# Recognizing a helical surface of the toxin RelE

The addiction module toxin RelE offers a binding site of mixed chemistry. Leucine, methionine and phenylalanine side chains lie on its helices among arginines, a lysine and several acidic residues. The problem for a binder is to cover nonpolar surface while leaving the neighboring charges either water or a suitable partner.

Target sequence: MKKYKIYHSARFDGELAKFDLDFQRRVDKIEGQLVDNPYTGDPLNVKWFREKRIGKYRVYYLIYEDFSAVFMVGISEKKDQQRVINTIRLMFDFFKKEIGDLFDDKDIT

Starting design, a minibinder of 65 residues: DPVTLKELLEAFKDVSSVFLDELENIIEKGGGSEEAIKLLEKRIAEFERFLKFFREKFKEAAAAQ

This is the structural model for those sequences.
């Protein structure tokens, strides 16, 4: 079975750091599930843009099959969901470039 | 679906808000330390990439009129 690597956007890390350890542990558990099957989250706009729920919060991620990667890109409360989904959707190409650059950063060139 | 100028501005506001919060946190935790300055420079570079991305999105939206 294919394994996926989990990457975080700067925004995701910044938002996650504001949560308590219990919430962070629940995110770690979700990421463990995504390593094995990133399609367990609910699809949003397209099948490679998904969410997971933690209480009133939603955790958003993108699936990049070409890199076998999952890019965690945002957290919101349900009440802010539409705004955050719209922002992420508008930034699909930005995130694709950012994840591609992460792979290039491992090269000495 | 063409992206509207209003949607782009709302996304810009959202990202900018997070960026400003991160700058404040870096300064508060690290002050003028060399590590804090390096992190600040890295975050500014990321924001510059976002600004370039936003500019291109604006051009696309204007061309779709």
């Amino acid at each position: 079975m294919k394994k996926y690597k989990i990457y975080h956007s700067a925004r995701f890390d910044g938002e996650l750091a504001k949560f308590d350890l219990d919430f962070q542990r629940r995110v770690d558990k979700i990421e463990g599930q995504l390593v094995d099957n990133p399609y367990t989250g609910d699809p949003l706009n397209v099948k490679w843009f998904r969410e997971k729920r933690i209480g009133k919060y939603r955790v958003y991620y993108l699936i990049y099959e070409d890199f076998s990667a999952v890019f965690m890109v945002g957290i919101s409360e349900k009440k802010d969901q539409q705004r955050v989904i719209n922002t992420i959707r508008l930034m699909f190409d930005f995130f694709k470039k950012e994840i591609g650059d992460l792979f290039d950063d491992k090269d000495i060139t | 679906d063409p992206v509207t100028l209003k949607e782009l501005l709302e996304a810009f506001k959202d990202v900018s808000s997070v960026f400003l919060d991160e700058l404040e946190n870096i300064i508060e935790k690290g002050g003028g330390s060399e590590e804090a300055i390096k992190l600040l420079e890295k975050r500014i570079a990321e924001f510059e990439r976002f600004l370039k991305f936003f500019r291109e999105k604006f051009k696309e939206a204007a061309a779709a009129q």

The structures and binding effects described here are all computed, and none is measured. The mutants form a ranked series, each made from the running best and compared with it. Every mutation is in the binder.

In the starting design, Asp14 on the binder's first helix forms salt bridges with target Arg11 and Arg83, and binder Asp21 pairs with target Lys18. On the second helix, Phe50 and Phe53 lie against target Met91 and Phe94, while binder Arg49 pairs with target Glu98.

## The second helix opposite target Phe94 and Ala10

With glutamate in place of Phe50, predicted binding is greatly improved. The phenylalanine touches target Met91 and Phe94, whereas the glutamate keeps only Phe94. Elsewhere, binder Lys29 gains a hydrogen bond to the backbone of target Ala17, and binder Lys57 a salt bridge to target Asp93. Removing the ring may let the helices settle differently. This mutant becomes the running best.

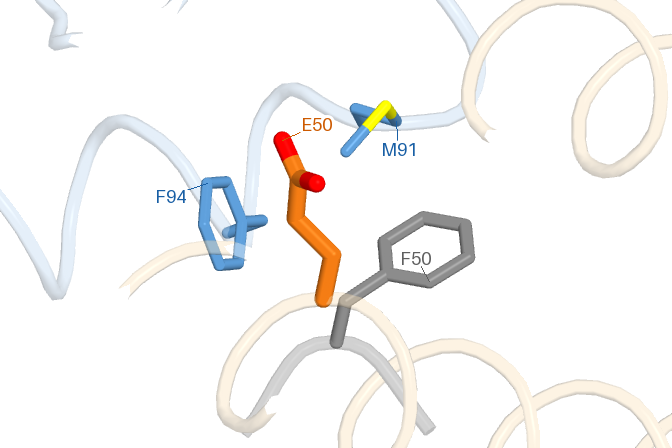
Glutamate (orange) in place of Phe50 (gray), with target Met91 and Phe94 (blue). Only one of the repeated predictions is pictured each time, with dashes for its possible hydrogen bonds; the text goes by what most predictions agree on, which may be fewer bonds.

Glutamine in place of Glu46 leaves predicted binding essentially unchanged. It still rests on target Ala10 but loses the hydrogen bond to that residue's backbone, and binder Arg49 leaves target Phe94. Neither contact seems to matter much, and Glu46 stays.

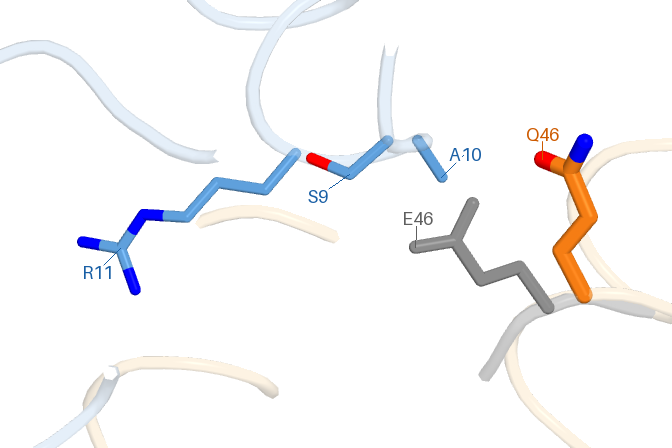
Glutamine in place of Glu46, beside target Ser9, Ala10 and Arg11.

## The first helix around target Glu15

Tyrosine in place of Val18 is expected to reduce affinity. Both side chains meet target Arg11 and Glu15, but the mutant loses the bonds from binder Asp21 to target Lys18 and from binder Lys29 to target Ala17. The larger ring may nudge the helix away, and valine is retained.

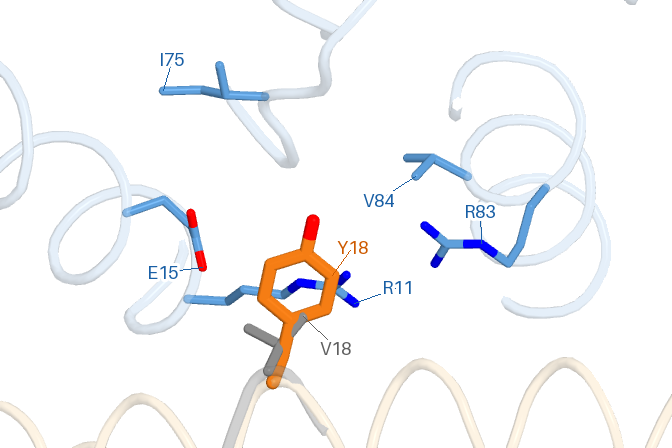
Tyrosine in place of Val18, among target Arg11, Glu15, Ile75, Arg83 and Val84.

With histidine in place of Glu22, the modelled interaction gets stronger. The glutamate touches target Gly14 and hydrogen-bonds to the backbone of target Glu15; the histidine lies against target Asp13 and Gly14. Binder Glu46 loses its hydrogen bond, and binder Arg49 its contact with target Phe94. A flat ring may suit the surface that glycine leaves open, and it removes a negative charge near acidic residues. His22 is carried forward.

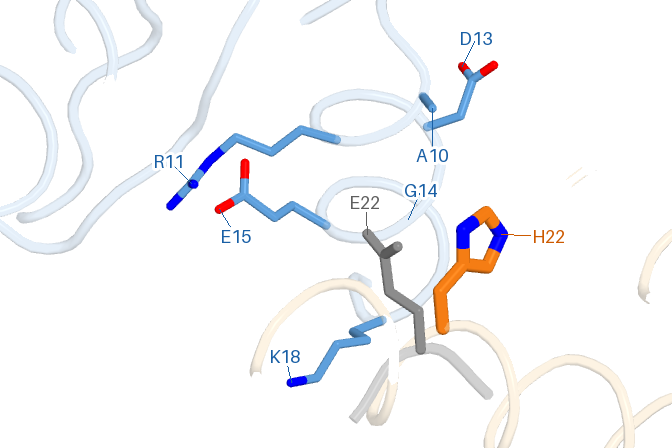
Histidine in place of Glu22, with target residues including Asp13, Gly14 and Glu15.

## Contacts near target Ala10, Arg11 and Leu90

Valine in place of Leu8, together with threonine in place of Glu46, is computed to be favorable. Position 8 only grazes target Leu90 before and after, and position 46 stays on target Ala10. The new contacts come from binder Phe54 and Lys57, which both settle against target Leu90. Better burial of that leucine could explain the gain, though neither mutation can be credited alone. Both join the running best.

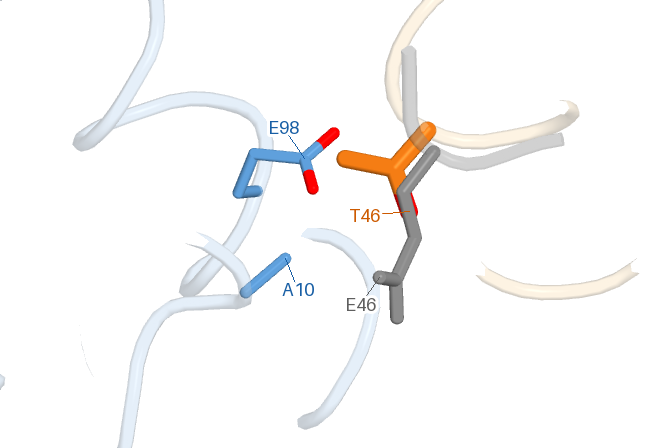
Threonine in place of Glu46, with target Ala10 and Glu98.

A mutant with leucine in place of Val15 and leucine in place of Thr46 is less likely to bind, by the model. The positions keep their respective partners, target Met91 and Ala10. Binder Arg49 and Phe53 gain contacts with target Phe94 and Asp93, but binder Ala11 and Asp14 lose their packing against target Leu90 and Thr87. Added bulk at either position might tilt the binder, and neither change is kept.

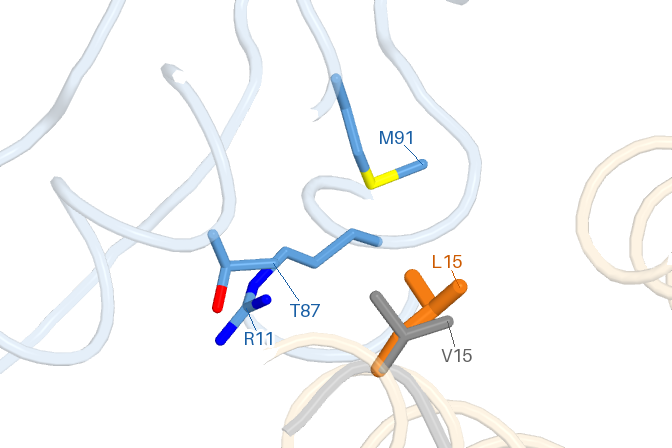
Leucine in place of Val15, near target Arg11, Thr87 and Met91.

Methionine in place of Arg43 weakens the modelled interaction. Arginine rests on target Ala10, which methionine hardly reaches. Binder Arg49 also trades its salt bridge with target Glu98 for contact with target Phe94. Either loss could contribute, and Arg43 remains.

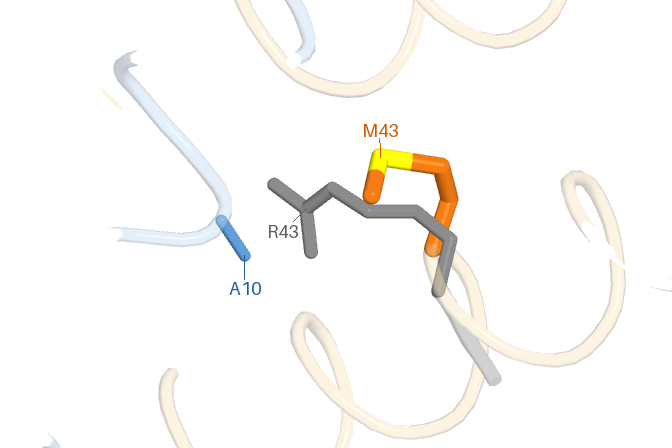
Methionine in place of Arg43, next to target Ala10.

With serine in place of Val18, predicted binding is about the same. Serine touches target Arg11 just as valine does. Alongside the tyrosine result, this suggests that size matters more here than hydrophobicity. The running best keeps valine.

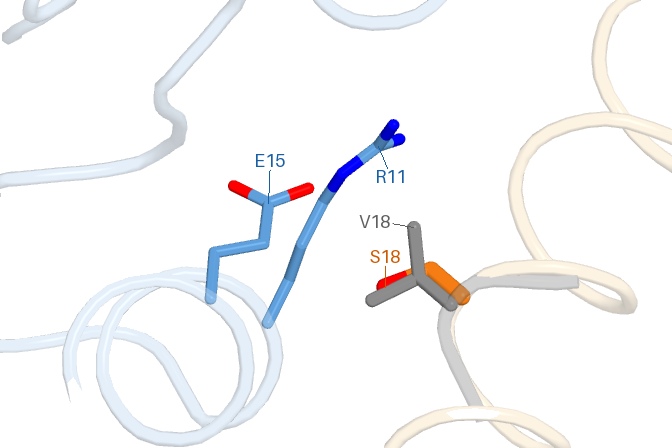
Serine in place of Val18, with target Arg11 and Glu15.

## The nonpolar patch of target Leu90, Met91 and Phe94

Arginine in place of Glu50 is expected to reduce affinity sharply. Glutamate lies against target Phe94, but the mutant cannot be placed reliably on the target, so its contacts are unknown. Both phenylalanine and arginine fare much worse than glutamate, which may reflect their bulk or the absence of its negative charge. Glu50 is kept.

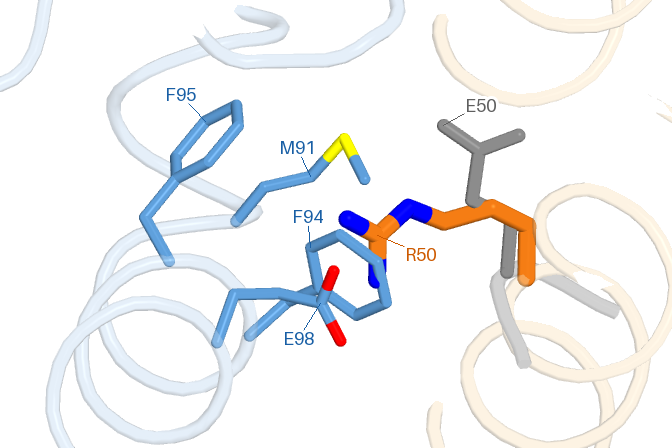
Arginine in place of Glu50, with the mutant laid onto the earlier design's pose near target Met91, Phe94, Phe95 and Glu98.

Tyrosine in place of Phe54 is computed to be strongly unfavorable. Phenylalanine fits against target Leu90 and Met91, whereas tyrosine only brushes them and the binder shifts. The added hydroxyl probably finds too little room or no polar partner on this patch. The mutation is set aside.

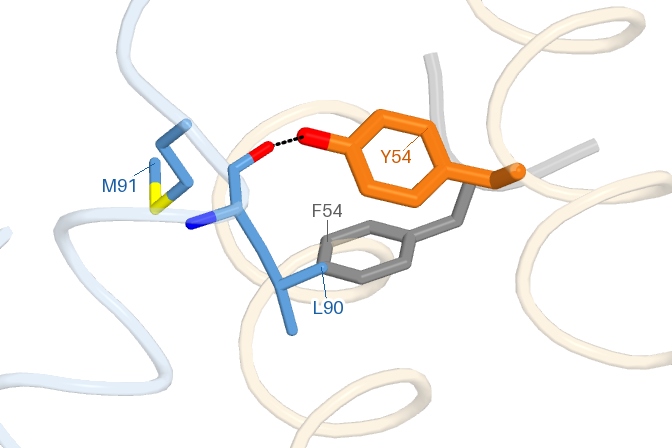
Tyrosine in place of Phe54, with target Leu90 and Met91.

## Along the first helix, opposite target Ala17 and Thr87

Valine in place of Lys29 has little effect on predicted binding. The hydrogen bond to the backbone of target Ala17 disappears, and valine makes no lasting contact. Such a bond may be worth little when water can replace it. The running best is unaltered.

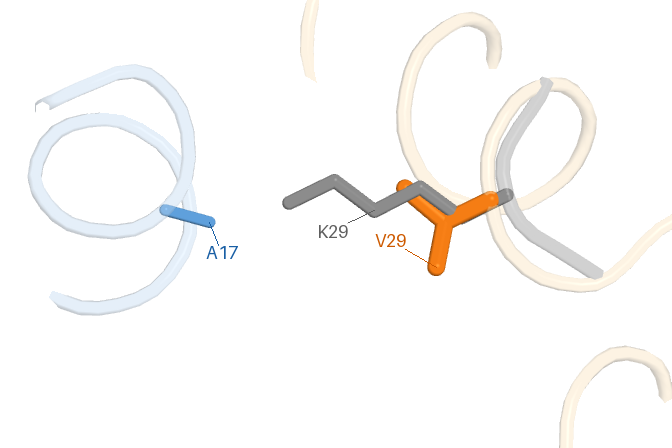
Valine in place of Lys29, with target Ala17.

Histidine in place of Asp14 makes the design far less likely to bind, by the model. Aspartate bridges target Arg11 and Arg83, and both touches and hydrogen-bonds to target Thr87. Histidine instead meets target Arg11 and Met91, with the binder in a different pose. A mostly neutral ring apparently cannot replace a carboxylate between two arginines, so Asp14 stays.

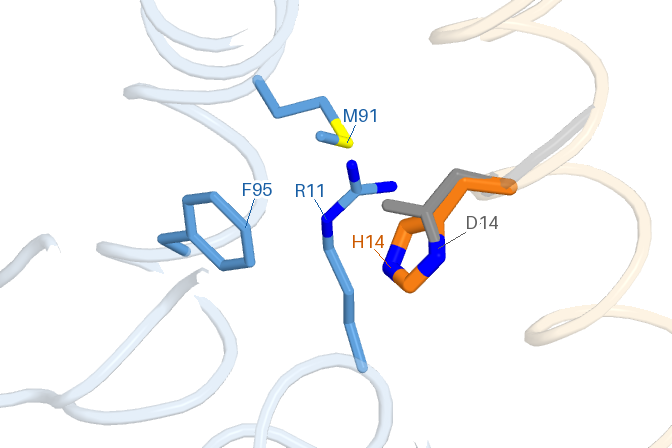
Histidine in place of Asp14, with the old binder laid onto the new pose near target Arg11, Met91 and Phe95.

With histidine in place of Lys29, the modelled interaction is about as strong as before. Like valine, histidine gives up the bond to target Ala17 and finds no steady partner, again suggesting that the bond is dispensable. Lysine is retained.

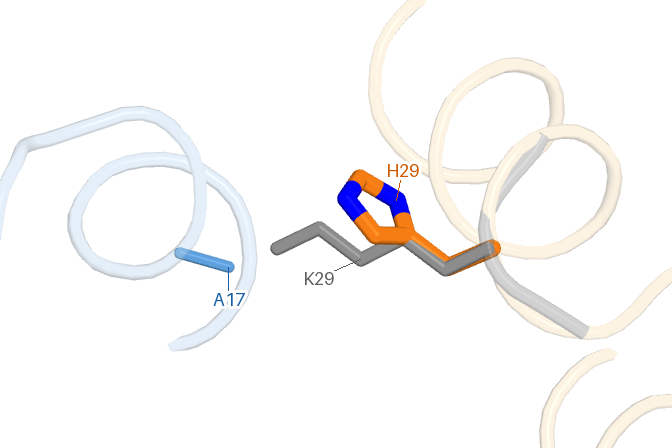
Histidine in place of Lys29, with target Ala17.

Leucine in place of Ala11 greatly reduces predicted binding. Both residues contact target Thr87 and Leu90, but binder Asp14 no longer packs against that threonine. The contacts alone hardly explain so large an effect; leucine may crowd a space sized for a methyl group. Alanine remains.

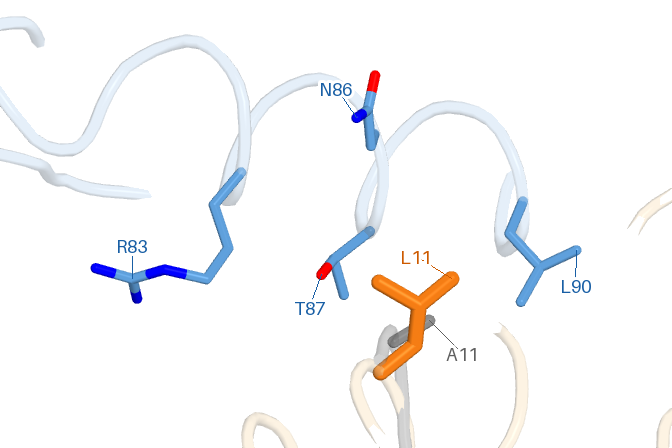
Leucine in place of Ala11, among target Arg83, Asn86, Thr87 and Leu90.

Aspartate in place of Glu10, combined with phenylalanine in place of Asn25, is computed to be roughly neutral. Position 10 has no stable target contact in either form. Asparagine only skims target Ala17, while phenylalanine covers target Ala17 and Lys18, but binder Lys29 and Asp21 lose their bonds to those same residues. The new packing may simply offset the lost polar contacts. Neither mutation is adopted.

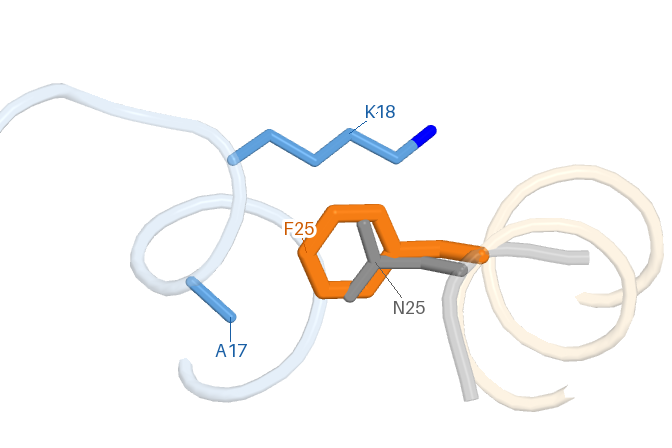
Phenylalanine in place of Asn25, with target Ala17 and Lys18.

## The second helix beside target Leu90

Tryptophan in place of Phe54 is expected to reduce affinity greatly. It lies against target Leu90 and Met91 as phenylalanine does, and binder Asp21 gains packing against target Lys18, but binder Ala11 and Lys57 both lose touch with target Leu90. The larger ring may hold them away from that leucine. Together with the tyrosine result, this suggests that position 54 has little room for anything bigger than phenylalanine, which the running best keeps.

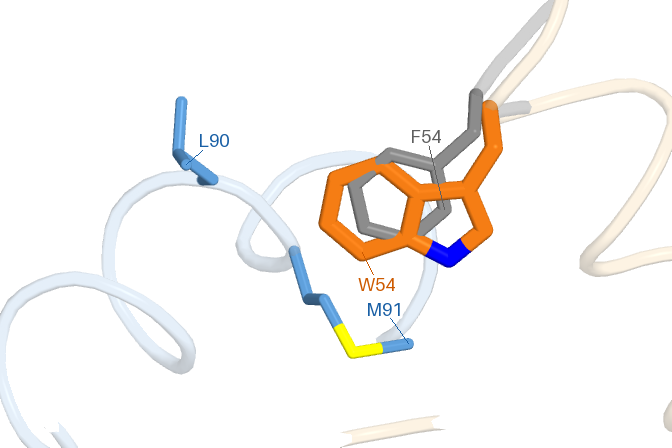
Tryptophan in place of Phe54, with target Leu90 and Met91.

With aspartate in place of Lys57, the modelled interaction gets much weaker. Lysine lies against target Leu90, while the mutant has no dependable pose from which to read contacts. Aspartate lacks the long aliphatic stem and might be repelled by target Asp93, which this lysine pairs with in an earlier mutant. Lys57 is kept.

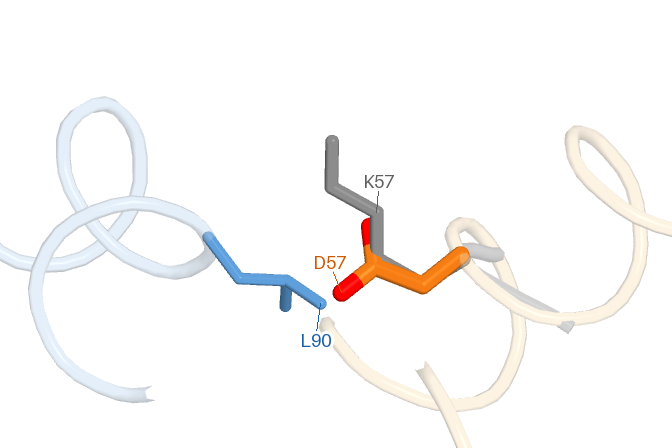
Aspartate in place of Lys57, with the mutant laid onto the earlier design's pose near target Leu90.

## What this site wants from a binder

The best design carries valine in place of Leu8, histidine in place of Glu22, threonine in place of Glu46 and glutamate in place of Phe50. Its predicted binding is far better than that of the starting design, and its interface is modelled with confidence.

Final sequence: DPVTLKEVLEAFKDVSSVFLDHLENIIEKGGGSEEAIKLLEKRIATFERELKFFREKFKEAAAAQ

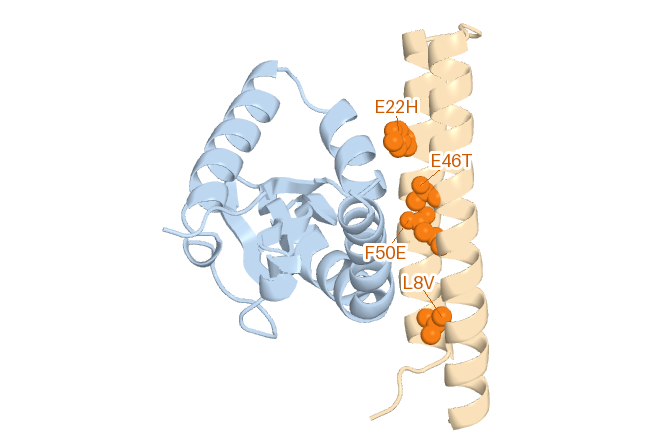
The final complex, with the target in pale blue, the binder in pale orange and the side chains that differ from the start as orange spheres.

On the binder's first helix, the predictions favor aspartate at position 14, engaging target Arg11, Arg83 and Thr87. They also favor small side chains nearby, alanine at 11 and valine or serine at 18, and histidine over glutamate at 22. Position 29 tolerates both replacements tried.

On the second helix, they favor phenylalanine at 54 against target Leu90 and Met91, lysine at 57, glutamate at 50 and arginine at 43. Binder Phe53 also covers the nonpolar patch but is never varied, and binder Val8 and Thr46 are supported only as a pair. By the model, the changes to avoid are extra bulk at binder positions 11, 18 and 54, phenylalanine or arginine at 50, charge reversal at 57, and loss of the carboxylate at 14.